The starting design is an 83-residue minibinder of three helices, set against the C-terminal domain-containing protein TnsD of transposon Tn7 from Pseudoalteromonas.

Target sequence: MYFNQSYTQQRTKRLDKVDWHERDLIYVKQFIKLRNAIELNLQAPRLTKNWYFLQSNISLSQIKHLKKLPLCKLFLNKFCETIEEYQCRRIAVACIFCDQHHQNYRHWHIQRLARLSKDRIRPLTAELLGCVVSNVSSG

Starting binder: MSSRELFKQANALFARSGGSTAEFYIFFLRRRRREMDEFEEFVDDIAESSPDMSPEEQEKAAEKFEEKMDKAEEKDLEELRRR

A model of the two together, with the target as the first chain:
């Protein structure tokens, strides 16, 4: 009885308590696998913090614990996409499509292929799009 | 220097060079691949040391590695500007 009670308490303590060090390692390894799998899928949505959590089947409520997860915090800080990076990727995909189909880079066509509306395009991205079209036309 | 700043500098290089957007994007994919490989190796090293490493040591190791990544990023940006 005494032995069984001690053993039961130890197992309950492990099941109820979070080892944040070990959780950090488990989660960050999941994020790494996701990033490696999506690297060649250029049609992926923007790679955000929420995206990594959702794709890993991790509750978004865990975001409040990031200060206890330094490896995850570092990963997300370095490998999440900003909106500008995402839009740049979308323009690159559109340009690859045009190259493969022997089509010129036309502003309306790149914007349509990249699904970049005037209301959502960021200023740096709009500048890049203009430069891409102008340089090809001039060239 | 963050990944965001590297993208800004690469955009400027792309606009100036008139190069293919696909080649520009491949350059960034290869840099991202290298950074991910280094990060994976770092995480594996932490996992091997985890029984002996305190939470404070893990946090300090992450901070040191981030500084290493930032310095390498700045070095790549200086190389881009020289082209």
């Amino acid at each position: 009885m005494y032995f069984n009670q001690s053993y039961t308490q130890q197992r309950t303590k492990r099941l109820d308590k979070v080892d944040w060090h070990e959780r950090d390692l488990i989660y960050v390894k999941q994020f790494i696998k996701l990033r490696n799998a999506i690297e060649l899928n250029l049609q992926a949505p923007r790679l955000t913090k929420n995206w990594y959590f959702l794709q890993s089947n991790i509750s978004l409520s865990q975001i409040k614990h990031l200060k206890k997860l330094p490896l995850c915090k570092l990963f997300l800080n370095k490998f999440c996409e900003t909106i500008e990076e995402y839009q740049c990727r979308r323009i690159a995909v559109a340009c690859i499509f045009c190259d493969q189909h022997h089509q010129n880079y036309r502003h309306w066509h790149i914007q349509r292929l990249a699904r970049l509306s005037k209301d959502r395009i960021r200023p740096l991205t709009a500048e890049l799009l203009g430069c891409v079209v102008s340089n090809v036309s001039s060239g | 220097m963050s990944s965001r700043e590297l993208f800004k500098q690469a955009n400027a290089l792309f606009a100036r060079s008139g190069g293919s957007t696909a080649e520009f994007y491949i350059f960034f994919l290869r840099r991202r691949r290298r950074e991910m490989d280094e990060f994976e190796e770092f995480v594996d090293d932490i996992a091997e040391s985890s029984p002996d490493m305190s939470p404070e040591e893990q946090e300090k190791a992450a901070e040191k590695f981030e500084e290493k990544m930032d310095k390498a990023e700045e070095k790549d940006l200086e190389e881009l500007r020289r082209r």

The binder's long second helix runs across the target, laying Met36, Phe39 and Val43 on a surface formed by target Val28, Ile32, Phe75 and Phe79. Helix 1 reaches target Glu85, Leu124 and Cys131, while helix 3 passes target Pro70, Leu74 and Lys78. Every structure and effect on binding described here comes from computation, not experiment. Each step makes substitutions in the incumbent, the best binder so far.

## Step 1

Problem. Imagine a binder differing from the incumbent only by F14L/R33K/F39Q/E66P. How would its affinity compare?

Solution. Predicted affinity is much lower. The model finds no reliable placement, so there are no new contacts to inspect. Binder Phe39 had covered target Val28, Ile32, Leu74, Phe75 and Phe79. Putting polar glutamine on that greasy patch is a plausible cause, though four residues change together.

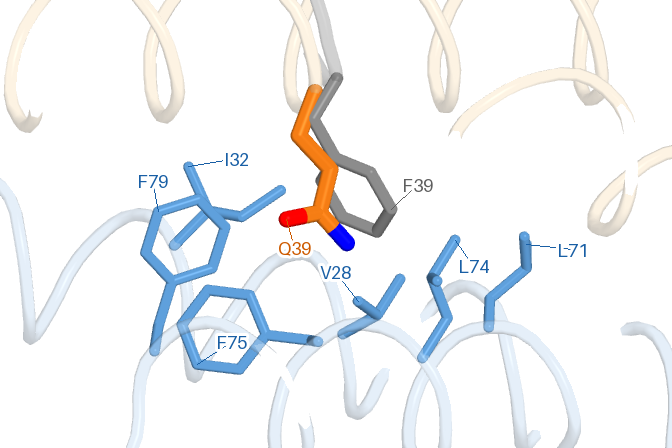
F39Q near target Val28, Ile32, Phe75 and Phe79, with the old side chain gray, the new one orange and target residues blue. Throughout, dashed lines are the polar contacts of just the one model drawn; the text goes by what most predictions agree on, which may be fewer bonds.

## Step 2

Problem. Is the S20K/V43Q/D44N/E66D variant predicted to be the better binder?

Solution. No, it is predicted to be far worse. Binder Gln43 keeps the valine's contacts with target Val28 and Ile32 but loses Lys29, and its amide probably suits these nonpolar neighbours poorly. Binder Lys20 and Asn44 hold no lasting contact. A new salt bridge from binder Asp66 to target Lys78 does not rescue the set.

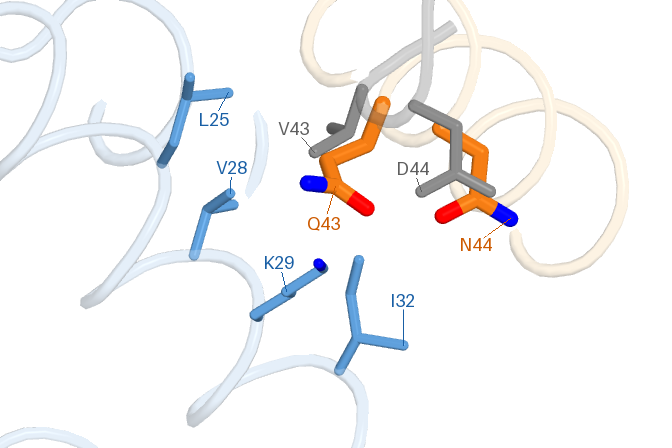
V43Q and D44N beside target Val28, Lys29 and Ile32.

## Step 3

Problem. Is binding gained or reduced with F14L/A15E/R33A/E73K?

Solution. Neither; predicted binding is about unchanged. The binder shifts, and none of the new residues engages the target steadily. Binder Arg33's links to target Asn36 and Glu39 disappear, while binder Glu66 replaces Glu73 as a partner for target Lys78. These polar contacts appear dispensable or replaceable.

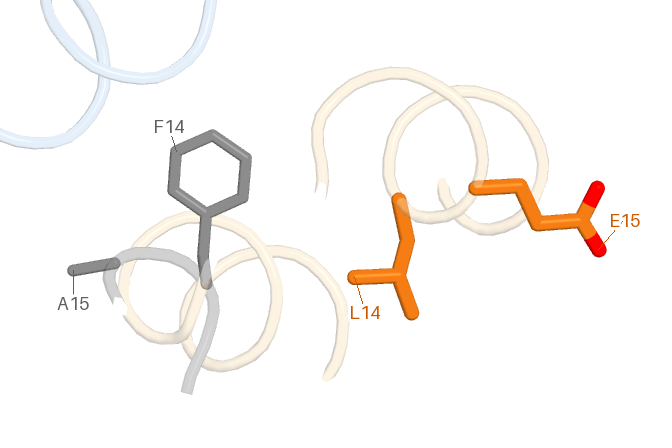
F14L and A15E, with the old binder laid onto the new pose and no target residue near enough to draw.

## Step 4

Problem. Suppose the incumbent takes T21I/Y25Q/F65V/E66L. How would its affinity compare?

Solution. Modelled affinity is lower. Binder Ile21 adds contacts with target Cys95, Leu128 and Val132, but Gln25 lacks the tyrosine's reach to target Leu42. Farther along, binder Phe39 leaves target Leu74, and binder Ala47 and Ser50 leave target Leu25 and His21. Losses along helix 2 may outweigh the local gain.

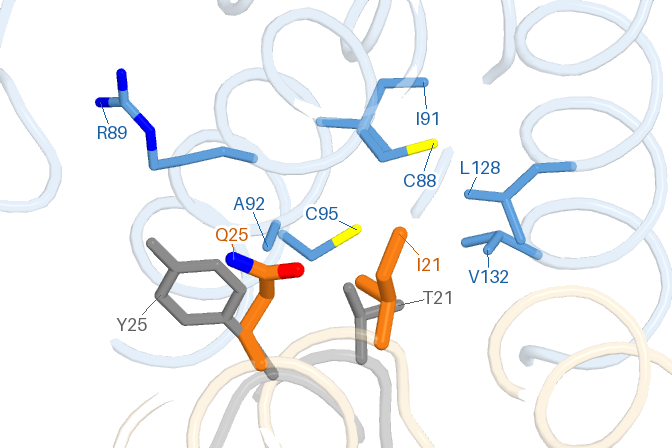
T21I and Y25Q among target Arg89, Ile91, Ala92, Cys95 and Leu128.

## Step 5

Problem. Is N11A/R16K predicted to make a better binder?

Solution. Yes, it is predicted to be better and becomes the incumbent. Binder Asn11 only grazed target Leu128, whereas Ala11 rests on both Leu124 and Leu128. Binder Thr21 also gains a hydrogen bond to the target's Leu128 backbone. Position 16 has no steady contact either way, so the likelier explanation is that a small nonpolar residue lets helix 1 settle onto the leucines.

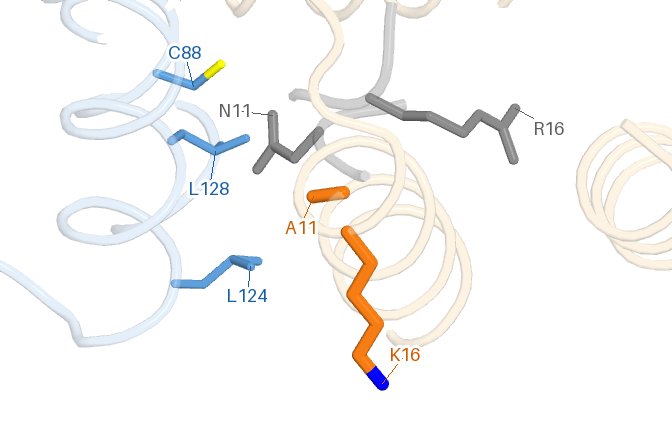
N11A and R16K, with target Cys88, Leu124 and Leu128.

## Step 6

Problem. Does K8R/T21P strengthen or weaken binding?

Solution. Neither, by the prediction. Binder Arg8 adds a salt bridge to target Glu84. Binder Pro21, having no hydroxyl or backbone NH, loses the hydrogen bond to target Leu128, but it keeps Ile91 and Val132 and adds Cys95. These changes may cancel, or each may matter little.

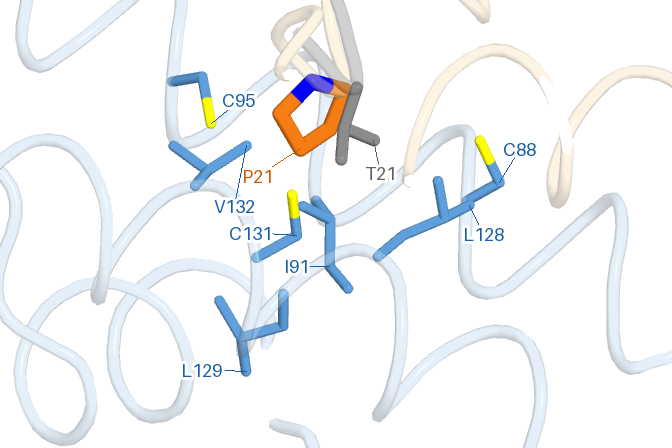
T21P facing target Ile91, Cys95, Leu128 and Val132.

## Step 7

Problem. Picture the incumbent with F7Y/F28L/M36Y/E66L. How would its affinity compare?

Solution. Expected affinity is far lower. Binder Tyr7 hydrogen-bonds to the target's Glu84 backbone but gives up the phenylalanine's contacts with Cys88 and Leu124. Binder Leu28 falls short of target Glu85, and Tyr36 loses target Ile32 and Phe75, which flexible methionine reached. Binder Ala11 also leaves its leucines. Nonpolar packing thins at several sites, which probably explains the drop.

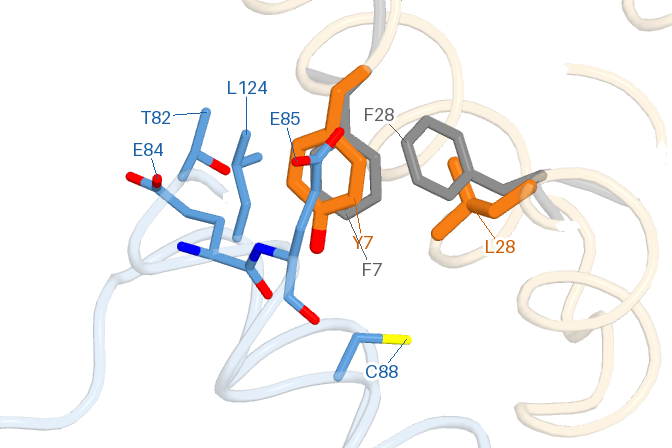
F7Y and F28L near target Glu84, Glu85, Cys88 and Leu124.

## Step 8

Problem. Is the T21A/R32K variant predicted to bind better?

Solution. No, it is predicted to be comparable. Binder Ala21 loses its hydrogen bond and only brushes target Ile91 and its neighbours. Binder Lys32 drops the salt bridge to target Glu85 but still touches Phe79 and bonds to the Lys78 backbone. Neither lost polar link seems essential.

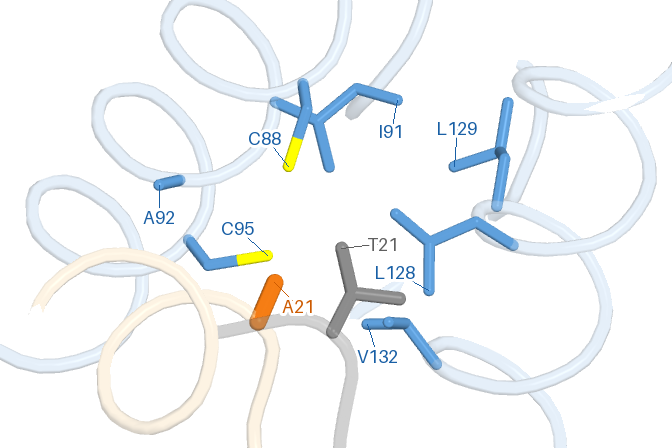
T21A beside target Ile91, Ala92, Cys95 and Val132.

## Step 9

Problem. Is binding gained or reduced with R4I/F7Y/E35L/M69Y?

Solution. Predicted binding is reduced. Binder Ile4 moves onto target Glu84, Cys88 and Leu124, while Tyr7 loses Glu84 and Leu124. Binder Leu35 hardly reaches target Phe79, and Tyr69 stays on target Lys78. Tyrosine at position 7 again accompanies looser contact with Leu124, suggesting that its hydroxyl fits badly, although it never changes alone.

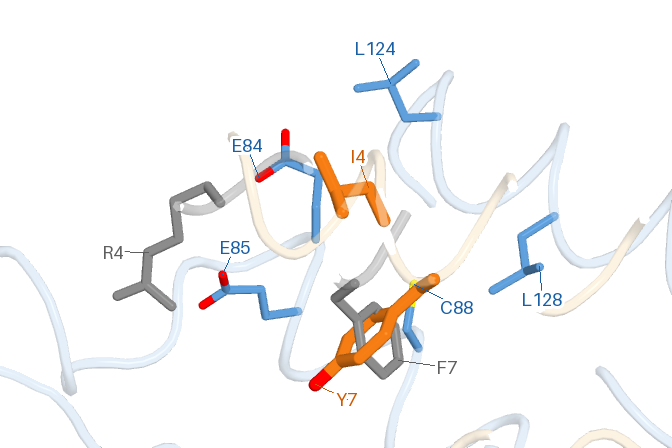
R4I and F7Y near target Glu84, Cys88 and Leu124, with the old binder laid onto the new pose.

## Step 10

Problem. Consider a binder that differs only by A15I/A22K/E35D/S50F. How would its affinity compare with the incumbent's?

Solution. Predicted affinity is higher, and all four substitutions carry forward. Binder Ile15 lies against target Glu127, Leu128 and Cys131, a patch alanine scarcely reached. Binder Lys22 forms a new salt bridge with target Asp99, and Asp35 stays on target Phe79. Binder Phe50 trades the serine's contact with target His21 for Asp24, Leu25 and Leu71. Added nonpolar coverage at both ends of the interface probably helps, but no single substitution can claim the gain.

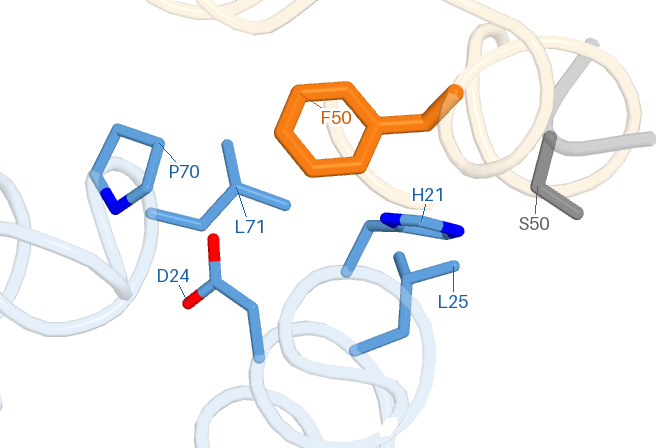
S50F among target His21, Asp24, Leu25 and Leu71.

## Step 11

Problem. Is R32W/D35W/A47I/E73L predicted to improve on the incumbent?

Solution. No, the prediction is much worse. Binder Trp32 turns to target Arg35 and Glu81, abandoning Phe79 and the Lys78 backbone. Binder Trp35 covers target Lys78 and Phe79, Ile47 meets target Leu25, and Leu73 cannot form a salt bridge with Lys78. Two bulky rings may sit poorly on this charged stretch, and binder Phe24 and Tyr25 lose contacts too.

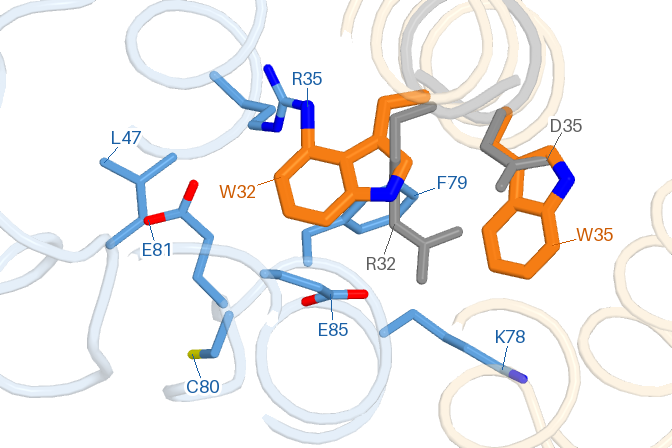
R32W and D35W near target Arg35, Lys78, Phe79 and Glu81.

## Step 12

Problem. Does binding rise or fall with A11I/R32Q/E40D/E66Y?

Solution. It falls sharply in the model. Binder Ile11 keeps target Leu128 but loses Leu124, and binder Phe7 loses both. Branched isoleucine may prop helix 1 away from the surface. Binder Gln32 switches to target Arg35, Asp40 trades a hydrogen bond with target Asn36 for a salt bridge with Lys29, and Tyr66 remains on target Leu74. Any of these could contribute.

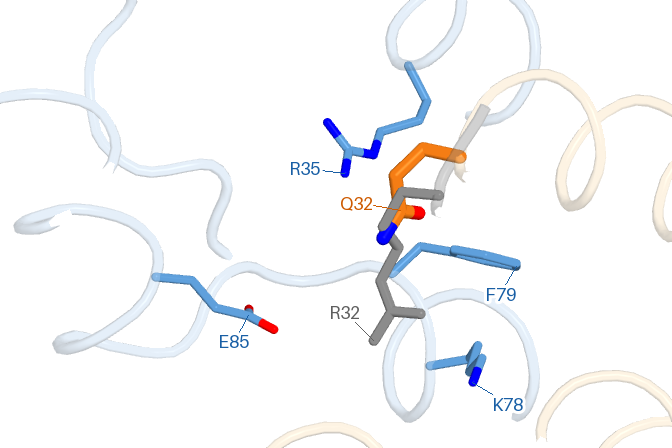
R32Q with target Arg35, Lys78, Phe79 and Glu85.

## Step 13

Problem. Imagine the incumbent carrying F7D/S20R/D35R/M69I. How would its affinity compare?

Solution. Computed affinity is much lower. Binder Phe7 had spanned target Glu84, Glu85, Cys88, Leu124 and Leu128. Asp7 keeps only Glu85, bringing two negative charges together. Lost packing plus repulsion is a likely cause, though binder Arg20 also leaves target Val133 and Ile69 leaves target Leu74.

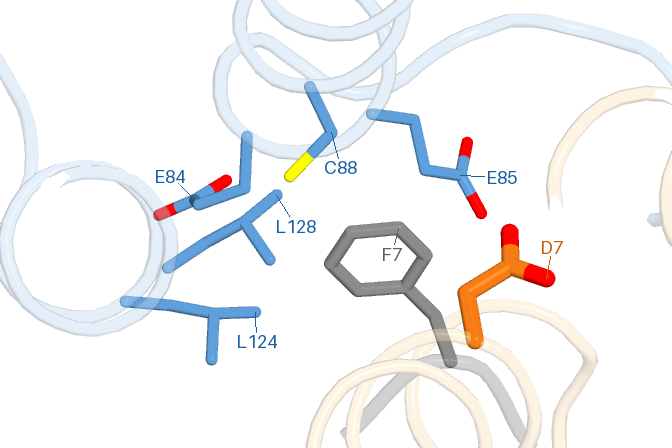
F7D facing target Glu84, Glu85, Cys88, Leu124 and Leu128.

## Step 14

Problem. Is the F24V/F50L variant predicted to be the better binder?

Solution. No, it is predicted to be worse. Binder Val24 retains target Cys88 but loses Leu128. Binder Leu50 keeps target Leu25 but slides from Asp24 and Leu71 to His21 and Glu22. Both replacements are nonpolar, so the size and shape of one or both rings seem to matter.

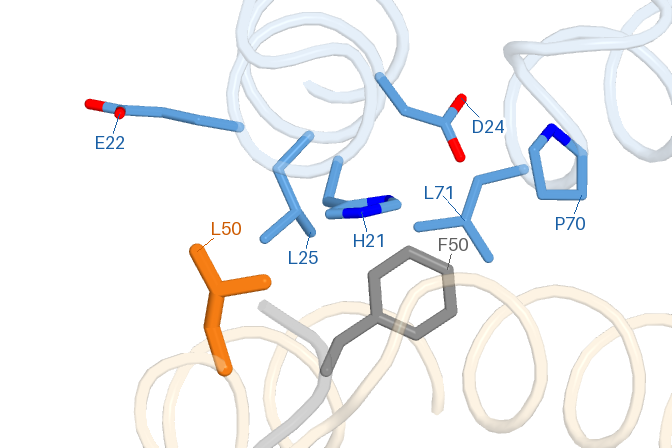
F50L among target His21, Glu22, Asp24, Leu25 and Leu71.

## Step 15

Problem. Is binding gained or reduced with K8R/A47D?

Solution. Neither; modelled binding stays about level. Binder Arg8 leans on target Leu124, and Asp47 touches target Leu25 and pairs with Lys29. Meanwhile binder Val43 leaves Lys29 and Ile46 leaves target Leu71. An exposed salt bridge competes with water, so it may add little.

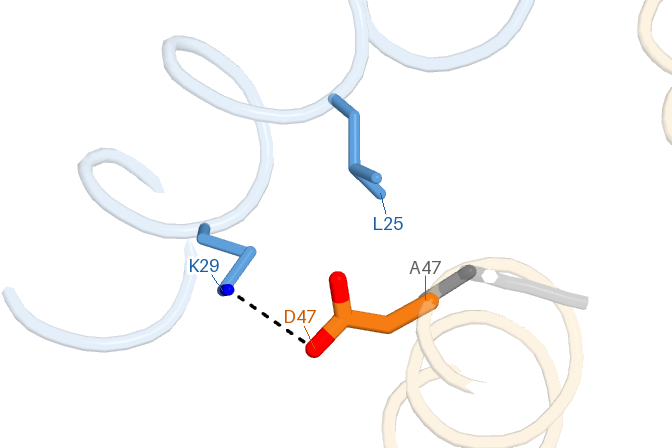
A47D beside target Leu25 and Lys29.

## Step 16

Problem. Suppose only E59A/F65Q separates a binder from the incumbent. How would its affinity compare?

Solution. Predicted affinity is roughly unchanged. Binder Glu59 and Phe65 only skimmed target Lys67 and Leu74. Now Ala59 touches target Pro70 and Gln65 touches Leu74, with small gains and losses elsewhere. These helix 3 positions appear peripheral.

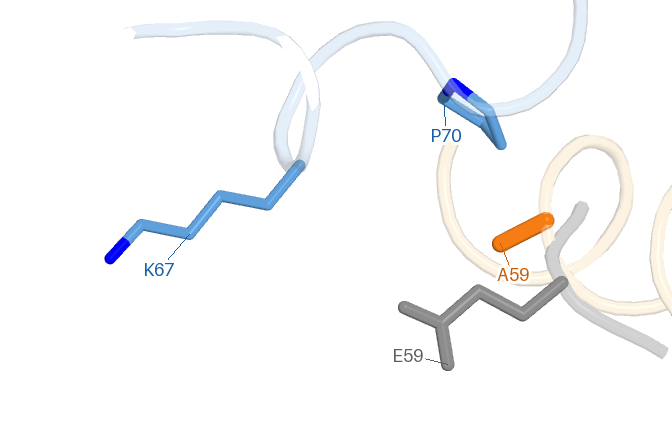
E59A near target Lys67 and Pro70.

## Step 17

Problem. Is K8E/R32Q/E66P/D70E predicted to bind better?

Solution. No, it is predicted to be comparable. Binder Glu8 sits near like-charged target Glu84, Gln32 bonds to target Arg35, and Pro66 stays on target Leu74. Binder Glu70 loses the salt bridge to target Lys78, but binder Asp35 forms one. R32Q and E66P are tolerated here, which points toward their companions as causes of the drops in steps 12 and 1.

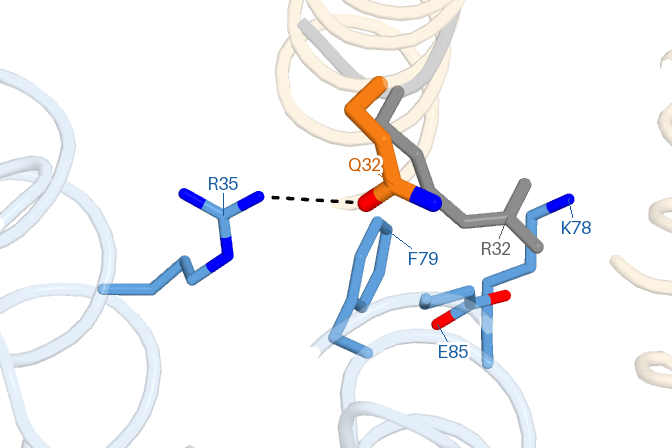
R32Q near target Arg35, Lys78, Phe79 and Glu85.

## What the target wants

The best design comes from step 10 and carries N11A/A15I/R16K/A22K/E35D/S50F. It is predicted to bind far better than the start, with a confidently modelled interface.

Final binder: MSSRELFKQAAALFIKSGGSTKEFYIFFLRRRRRDMDEFEEFVDDIAESFPDMSPEEQEKAAEKFEEKMDKAEEKDLEELRRR

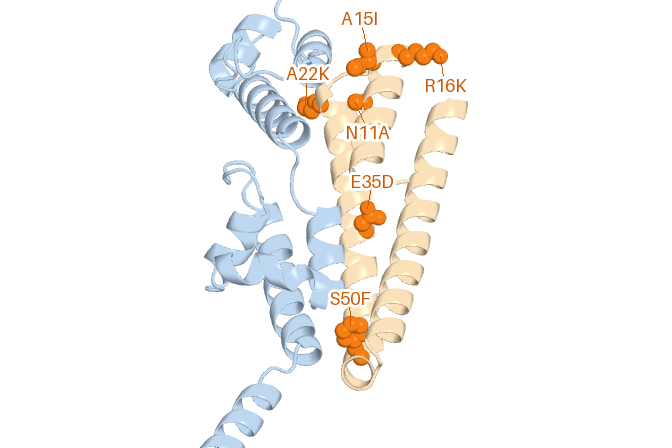
The final complex, with the target pale blue, the binder pale orange and side chains differing from the start as orange spheres.

The predictions favor close nonpolar packing along the whole site, though grouped substitutions leave each residue's share uncertain. Around target Cys88, Leu124, Leu128 and Cys131, they favor binder phenylalanines at 7 and 24, a small alanine at 11 and isoleucine at 15. Beside these, binder Tyr25 covers target Arg89 and Ala92, and Lys22 pairs with target Asp99. In the middle, they favor keeping binder Met36, Phe39 and Val43 over target Val28, Ile32, Phe75 and Phe79. At the far end, they favor a ring at binder position 50, spanning target Leu25 and Leu71.

Binder positions 8, 21, 33, 47, 59 and 65 accept some variation, and extra salt bridges do not reliably help. The predictions argue against polar residues at 7, 39 or 43, greater bulk at 11 or 36, paired tryptophans at 32 and 35, and shrinking the rings at 24 and 50 together.